Designing a small binder for a PIN domain protein

The target is a PIN domain-containing protein from Candidatus Shapirobacteria.

Target sequence: MPKIFLDSNVLVYYKDELSLFHKEVLSRLEEWMRSGTMFCISPLVLDEFLYVLKFRYKDKKKNEIFQSLKKAVKEILEVPFIELVNSPTGLKDQIKVVEYMEKYNLCPRDAYHLLTMIYNKIDSFATFDTDFNKVFEDKLIYSNIRNI

Starting binder sequence: QWTAEEVEAGLARFFARMKDIIKDDEEEDDDDEDMTVEEIISKMSSTAKRWLRVILSMLAEALSQ

Folding the sequences together gives this model.
């Protein structure tokens, strides 16, 4: 079963109907659904998503902020065929994060995304960011946004 | 590339998830009776309804093969 890992910026554009990329994200999700693809996110992706949204909501009343964040997570979970996956918990796996940081010039969060994808046998990544270009050049993981 | 059985399972999972989301929004934690399909659909967002239409289209296509 094909699997694609979704970066937090994809989720942000999915949530933001006014973004320049909102319609592209919806169209891509539909195309992937129709082709038999399962979507994967991690708690770390949701951490990044919530961080961005909390900053955007900083001017709302306090009770409205957390209701909006809860609603935003529920909207992500409405996506058909979306599942949560975890990074591995082994001590050796944590050391691999540093190896990925060095080999691919990744920040720790992106190296954990790579660790999560490899552990869960996910070979496709949807992101609007260019930080994974060295990973894509090594053909370890394939990019699936902006290259169609 | 989905089989009809896989699309049917995805549809069932989608409705189960919608039911859980709707019940959480209502903030009532009693032993509720099952929601009807019509009730779940009536409480879906426009985006959720778009996804429902996509899944139903996929099911129709899979059954025609």
């Amino acid at each position: 079963m094909p699997k694609i890992f979704l970066d937090s910026n994809v989720l942000v554009y999915y949530k933001d109907e006014l973004s320049l990329f909102h319609k592209e994200v919806l169209s891509r999700l539909e195309e992937w659904m129709r082709s038999g693809t399962m979507f994967c996110i991690s708690p770390l992706v949701l951490d990044e998503f919530l961080y961005v949204l909390k900053f955007r909501y900083k001017d709302k009343k306090k009770n409205e902020i957390f209701q909006s964040l809860k609603k935003a997570v529920k909207e992500i979970l409405e996506v058909p065929f979306i599942e949560l996956v975890n990074s591995p918990t082994g001590l050796k796996d944590q050391i691999k994060v540093v190896e990925y940081m060095e080999k691919y010039n990744l920040c720790p969060r992106d190296a954990y995304h790579l660790l999560t994808m490899i552990y869960n046998k996910i070979d496709s990544f949807a992101t609007f960011d260019t930080d994974f270009n060295k990973v894509f050049e090594d053909k370890l993981i394939y990019s699936n946004i902006r290259n169609i | 590339q989905w089989t009809a059985e896989e699309v049917e399972a995805g549809l069932a999972r989608f409705f189960a998830r919608m039911k859980d989301i709707i019940k959480d929004d209502e903030e009532e934690d009693d032993d509720d009776e099952d929601m009807t399909v019509e009730e779940i659909i009536s409480k879906m967002s426009s985006t959720a309804k778009r996804w429902l239409r996509v899944i139903l289209s996929m099911l129709a296509e899979a059954l025609s093969q």

Every structure here is a computed model of target and binder, and every binding outcome is predicted from such models rather than measured.

Problem 1. How would the replacements F14I and I55F, in the binder's first and third helices, change its engagement with the target?

Solution. They greatly weaken predicted engagement. Both positions still touch target Pro80, and the larger Phe55 also reaches target Phe81, but binder Met58 loses its contacts with target Met33 and Phe81. The new ring may crowd its neighbour, though the loss of the ring at position 14 could also matter.

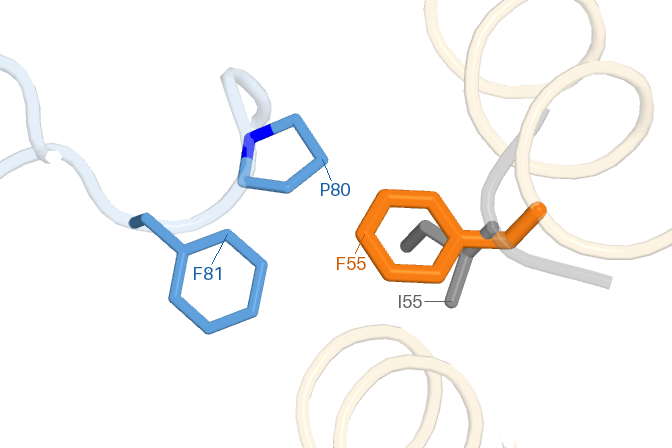
I55F beside target Pro80 and Phe81, with the old side chain gray, the new one orange and target residues blue. Throughout, dashed lines are the polar contacts of just the one model drawn; the discussion ignores those that don't recur across predictions.

Problem 2. Is M18N in the first helix, with T47F and W51L in the third, favourable or unfavourable for binding?

Solution. Strongly unfavourable, in the prediction. Binder Trp51 lies across a largely hydrophobic patch and hydrogen bonds to target Tyr14. Leucine covers less of the patch and cannot make that bond, while Asn18 nearly lets go of target Glu78. Binder Phe47 picks up target Leu26 and Leu29, apparently without making up the difference.

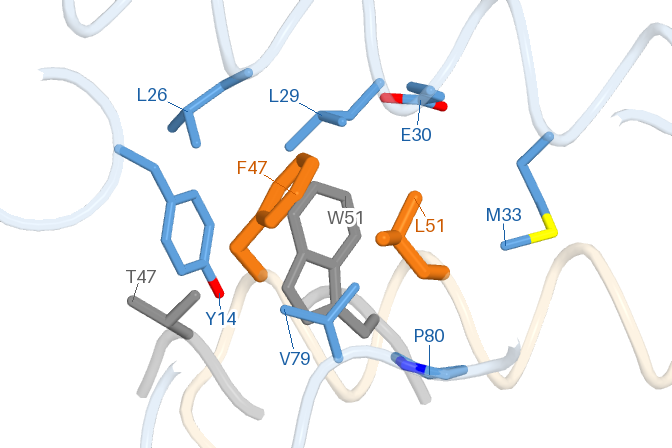
W51L and T47F among target residues including Tyr14, Leu26, Leu29 and Met33.

Problem 3. Claim: G10S in the first helix and R50D in the third make a better binder. Agree or disagree?

Solution. Disagree; it is predicted to bind worse. Binder Ser10 settles against target Phe81, but position 50 gives up its contact with target Leu26 and its salt bridge to target Glu30. Aspartate may repel that glutamate, although the serine could share the blame.

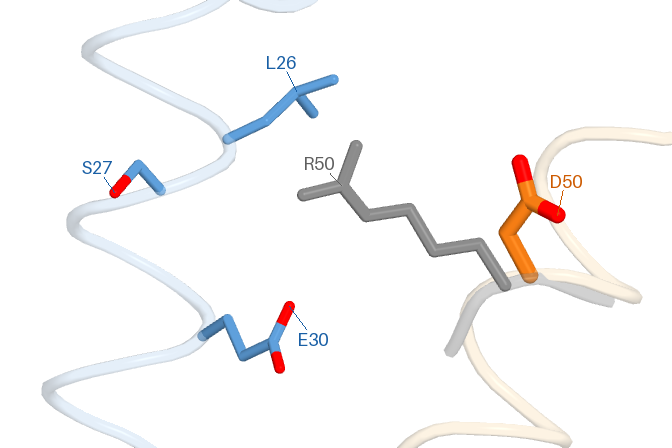
R50D with target Leu26, Ser27 and Glu30.

Problem 4. Are E6I and D24N, both in the first helix, harmful or helpful to the complex?

Solution. Harmful, as modelled. Position 6 only grazes target Met1 before and after. Binder Asp24 forms a salt bridge with target Lys74, which uncharged asparagine cannot keep. Both replacements remove a negative charge, and this trial does not separate their effects.

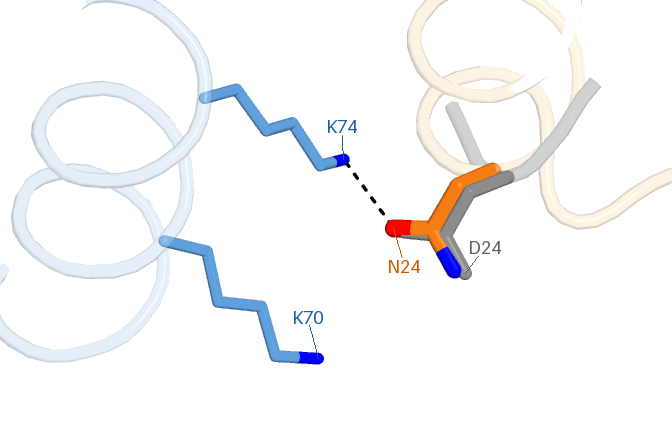
D24N with target Lys70 and Lys74.

Problem 5. After W2F in the opening loop and F14W in the first helix, does binding go down?

Solution. No, predicted binding goes up, and both replacements enter the best design so far. Binder Trp14 stays on target Pro80 and adds a hydrogen bond to the backbone of target Glu78, something a phenylalanine ring cannot do. Binder Phe2 loses tryptophan's bond to the backbone of target Met33 but gains contact with target Met38. Either change could supply the gain.

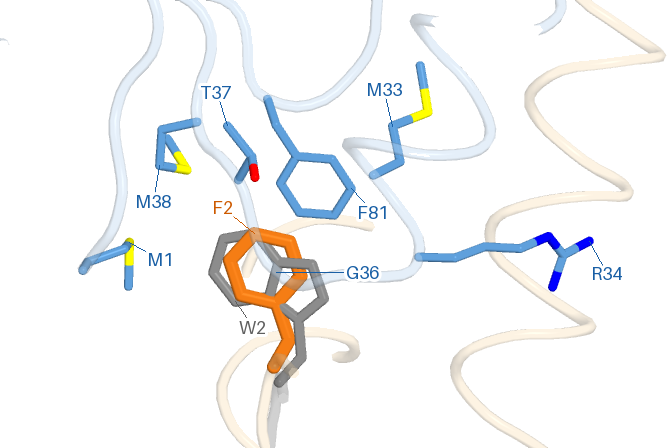
W2F among target residues including Met1, Met33, Met38 and Phe81.

Problem 6. How would W51R, S57D and M58F, all in the third helix, change engagement?

Solution. They sharply weaken computed engagement. The model cannot place this binder reliably, so its new contacts are unknown. Arginine would bring charge into the hydrophobic patch under binder Trp51, a plausible cause. The trial also alters binder Ser57, which hydrogen bonds to target Arg34, and binder Met58, which rests on target Met33, Arg34 and Phe81.

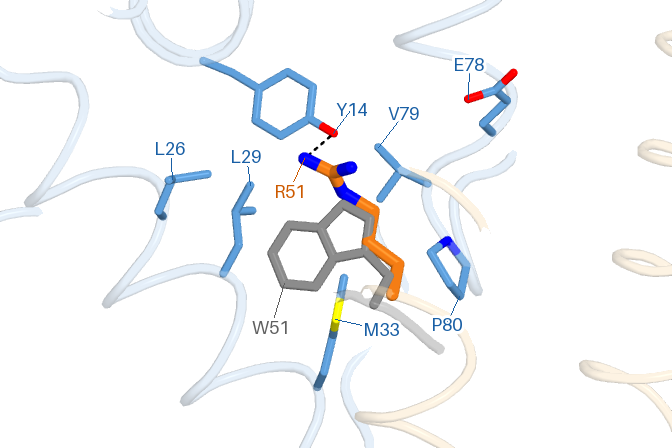
W51R with target residues including Tyr14, Leu29, Met33 and Pro80.

Problem 7. Taken together, are F2W, D24W and R50N favourable or unfavourable?

Solution. Neither; the prediction looks neutral. Binder Trp2 recovers its bond to the backbone of target Met33. Binder Trp24 lies against target Lys74 and Leu77 without a salt bridge, and Asn50 leaves target Glu30. The two lost bridges seem dispensable here, perhaps offset by new contacts, including a bridge from binder Arg17 to target Glu83.

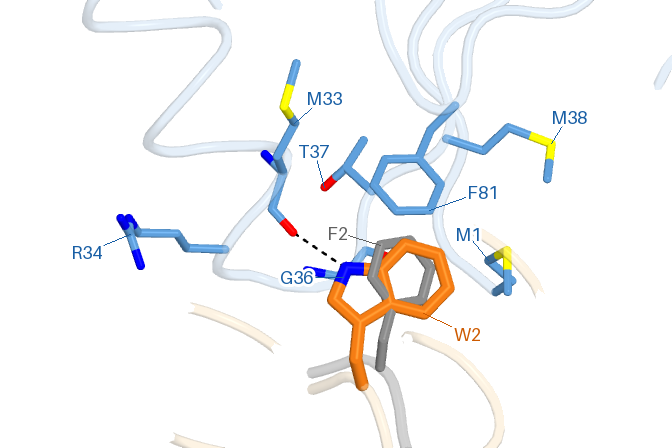
F2W with target residues including Met1, Met33, Gly36 and Phe81.

Problem 8. Claim: Q1Y, at the start of the chain, together with W51G improves on the best design so far. Agree or disagree?

Solution. Disagree; it is expected to bind far worse. Glycine has no side chain, so the broad contact of binder Trp51 shrinks to a brush with target Pro80. Binder Tyr1 adds packing against target Arg34 and Ser35, which seems little compensation for an emptied hydrophobic patch.

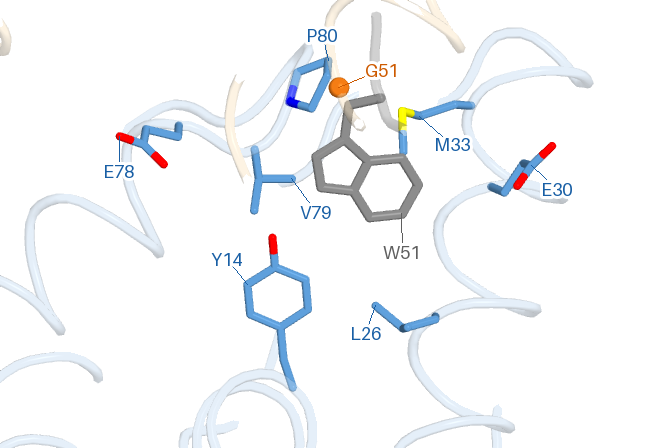
W51G with target residues including Tyr14, Leu26, Met33 and Pro80.

Problem 9. Is the pair D24W and W51I harmful or helpful to the complex?

Solution. Very harmful, by prediction. Binder Ile51 touches only target Tyr14 and Pro80 and makes no hydrogen bond, while position 24 moves from target Lys74 to Leu77. Since D24W is tolerated in trial 7, suspicion falls on position 51, where being hydrophobic appears insufficient.

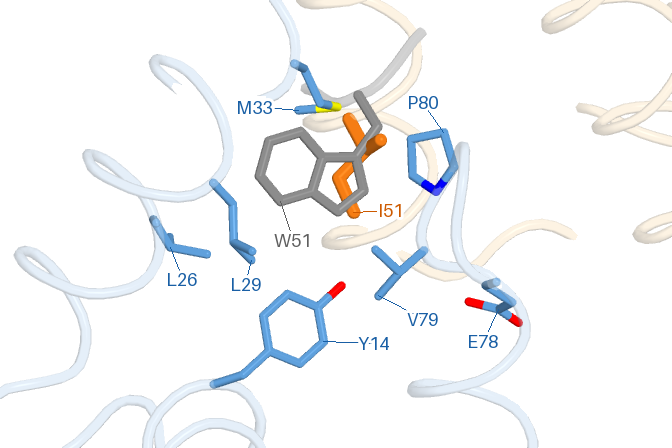
W51I with target residues including Tyr14, Leu29, Met33 and Pro80.

Problem 10. With E6L in the first helix and A48P and I55R in the third, does binding fall?

Solution. Yes, predicted binding falls steeply, and no trustworthy arrangement of the complex emerges. Chemistry offers possible reasons: proline can disrupt the helix near binder Trp51, and arginine puts a charge where binder Ile55 meets the nonpolar ring of target Pro80.

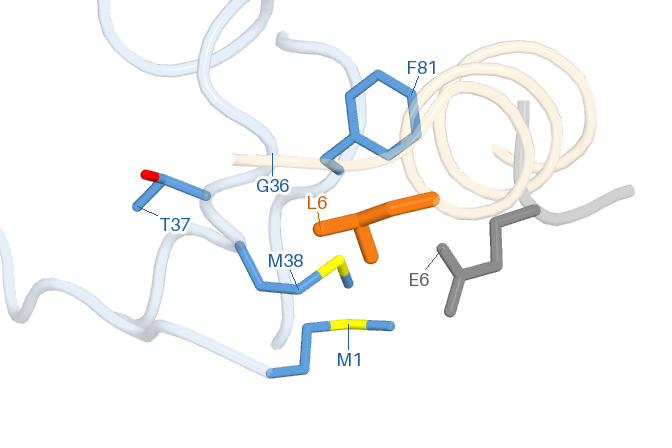
E6L, laid onto the earlier design's pose, with target residues including Met1 and Phe81.

Problem 11. What happens to engagement with F15L in the first helix, M44L in a loop and T47S in the third helix?

Solution. Modelled engagement strengthens, and all three replacements are carried forward. Binder Ser47 trades threonine's contact with target Tyr14 for a hydrogen bond to target Glu78. Binder Ser45 and Ala48 also engage that glutamate, while binder Arg50 loses its bridge to target Glu30. Small hydroxyl groups suit a carboxylate, but the serine cannot take sole credit: positions 15 and 44 have no lasting target contact, yet may affect how the binder's helices settle.

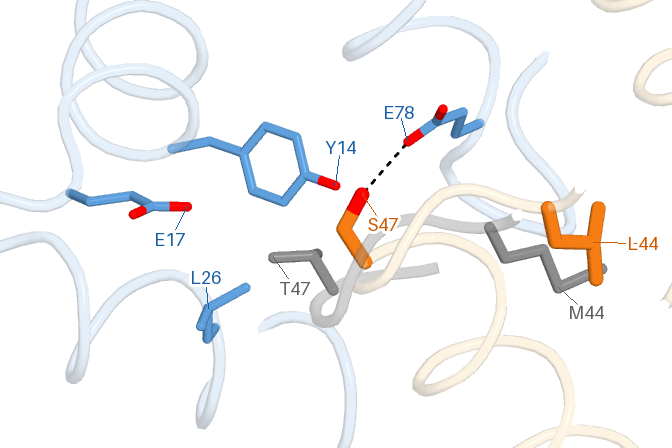
T47S and M44L with target Tyr14, Glu17, Leu26 and Glu78.

Problem 12. Are Q1G, R13K in the first helix and E27G in a loop favourable or unfavourable?

Solution. Neither; computed binding is about the same. Position 1 bonds to target Ser35 through its backbone, which glycine retains. Binder Lys13 keeps arginine's positive charge and its salt bridge to target Glu83, and position 27 stays out of the interface.

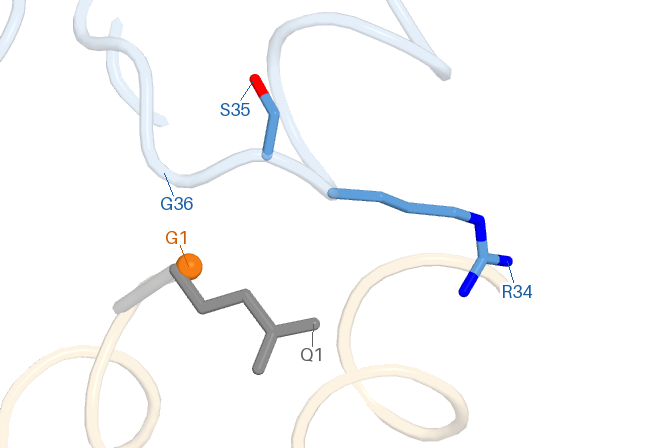
Q1G with target Arg34, Ser35 and Gly36.

Problem 13. Claim: Q1G with R50K and L63E, both in the third helix, beats the best design so far. Agree or disagree?

Solution. Disagree; the predictions are about equal. The backbone bond to target Ser35 again survives. Neither position 50 nor position 63 holds the target before or after, so there appears to be little to lose.

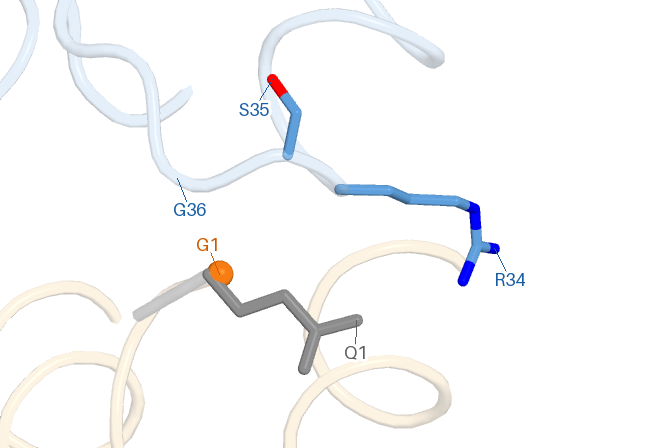
Q1G beside target Arg34, Ser35 and Gly36.

Problem 14. Do K19Q in the first helix and S46P in the third harm or help the complex?

Solution. Neither; the modelled effect is roughly neutral. Neither position makes a lasting target contact in either design. Proline is probably tolerated because position 46 begins its helix, where a backbone NH is not needed for helical hydrogen bonding.

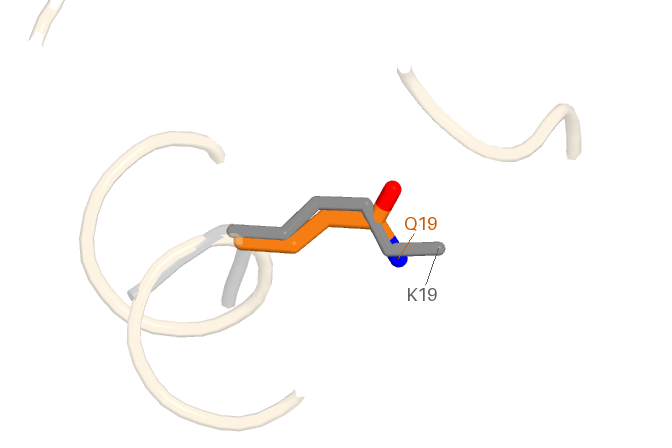
K19Q, with no target residue near enough to draw.

Problem 15. After R50K and I55L, does binding go down?

Solution. No, it is predicted to stay level. Binder Lys50 only skims target Leu26. Binder Leu55 keeps isoleucine's contact with target Pro80 and adds target Phe81, so a hydrophobic side chain of the same size seems to serve equally well.

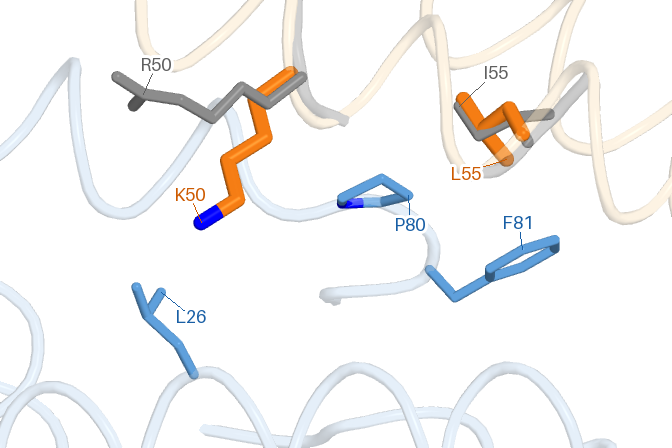
I55L and R50K with target Leu26, Pro80 and Phe81.

Problem 16. How would R13K with I55L change engagement?

Solution. They leave predicted engagement essentially unchanged. Binder Lys13 preserves the bridge to target Glu83, and Leu55 again touches target Pro80 and Phe81. An extra contact does not necessarily bring an improvement.

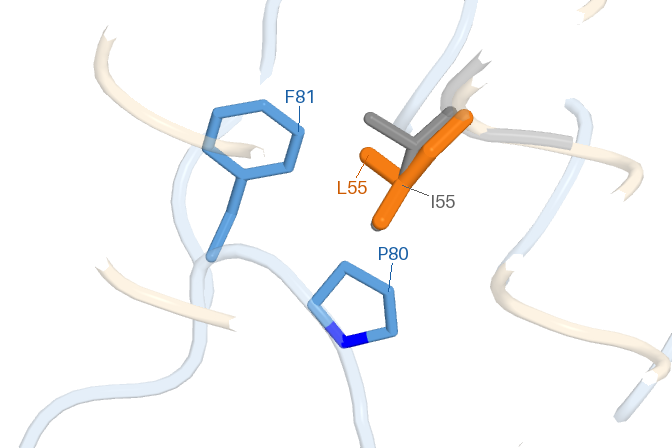
I55L with target Pro80 and Phe81.

Problem 17. Is F2I, with W51M and V54N in the third helix, favourable or unfavourable?

Solution. Strongly unfavourable, as computed. Binder Met51 covers much of the hydrophobic patch but lacks the hydrogen bond to target Tyr14. Binder Ile2 loses target Met1, Thr37 and Met38. Where valine simply rests on target Glu30, Asn54 adds hydrogen bonds to that residue's backbone and to target Arg34, but these apparently cannot replace two aromatic side chains.

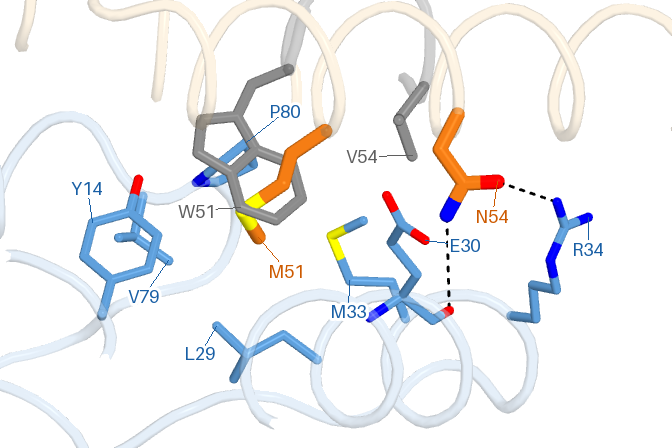
W51M and V54N with target residues including Tyr14, Glu30, Met33 and Arg34.

Problem 18. Claim: F2M, E6D and G10S give a better binder. Agree or disagree?

Solution. Disagree; it is predicted to bind worse. Binder Met2, like isoleucine, keeps only target Gly36 and Phe81, and the shorter Asp6 loses target Met1. Binder Ser10 again presses on target Phe81. The missing ring at position 2 is a plausible cause, though the trial does not isolate it.

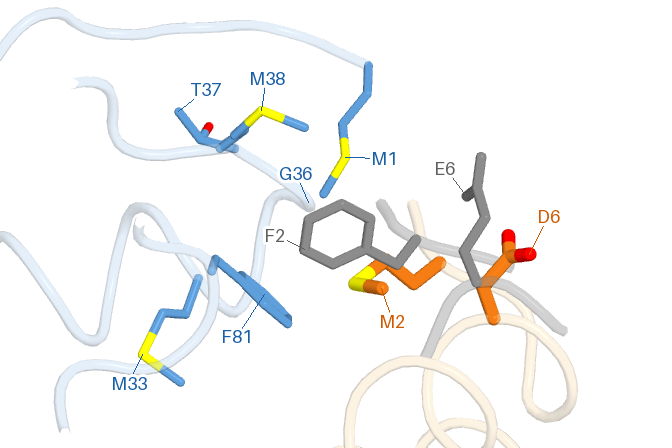
F2M and E6D with target residues including Met1, Gly36, Met38 and Phe81.

The best design overall comes from trial 11. It carries W2F, F14W, F15L, M44L and T47S, and is predicted to bind better than the starting design, with a confidently modelled interface.

Final binder sequence: QFTAEEVEAGLARWLARMKDIIKDDEEEDDDDEDMTVEEIISKLSSSAKRWLRVILSMLAEALSQ

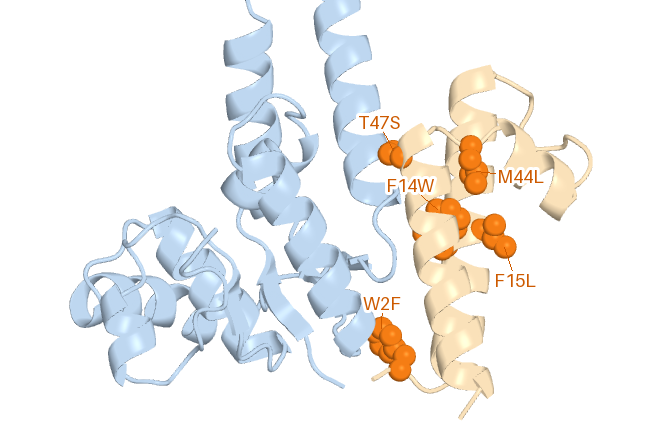
The whole final complex, with the target pale blue, the binder pale orange and side chains that differ from the start as orange spheres.

What, then, does this target want from a binder? Above all, the predictions favour tryptophan at binder position 51, covering target Leu29, Met33 and Pro80 while hydrogen bonding to target Tyr14. Every variant that replaces it fares far worse, although each carries other replacements too. They also favour an aromatic ring at position 2 near target Met1 and Phe81, tryptophan at 14, and isoleucine or leucine at 55 against target Pro80. Binder Met58 extends this hydrophobic face.

Around that core, the favoured design offers Ser45 and Ser47 to target Glu78, positive side chains at 13 and 17 to target Glu83, and aspartates at 24 and 25 to target Lys74, though not every salt bridge appears essential. Binder positions 1, 19, 27, 46 and 63 tolerate change, and position 50 accepts lysine or asparagine. As far as combined replacements allow a judgement, the predictions argue against charge in the hydrophobic core, proline inside the third helix, aspartate at 50, serine at 10, replacing binder Glu6, and giving up the aromatic side chains at 2, 14 and 51.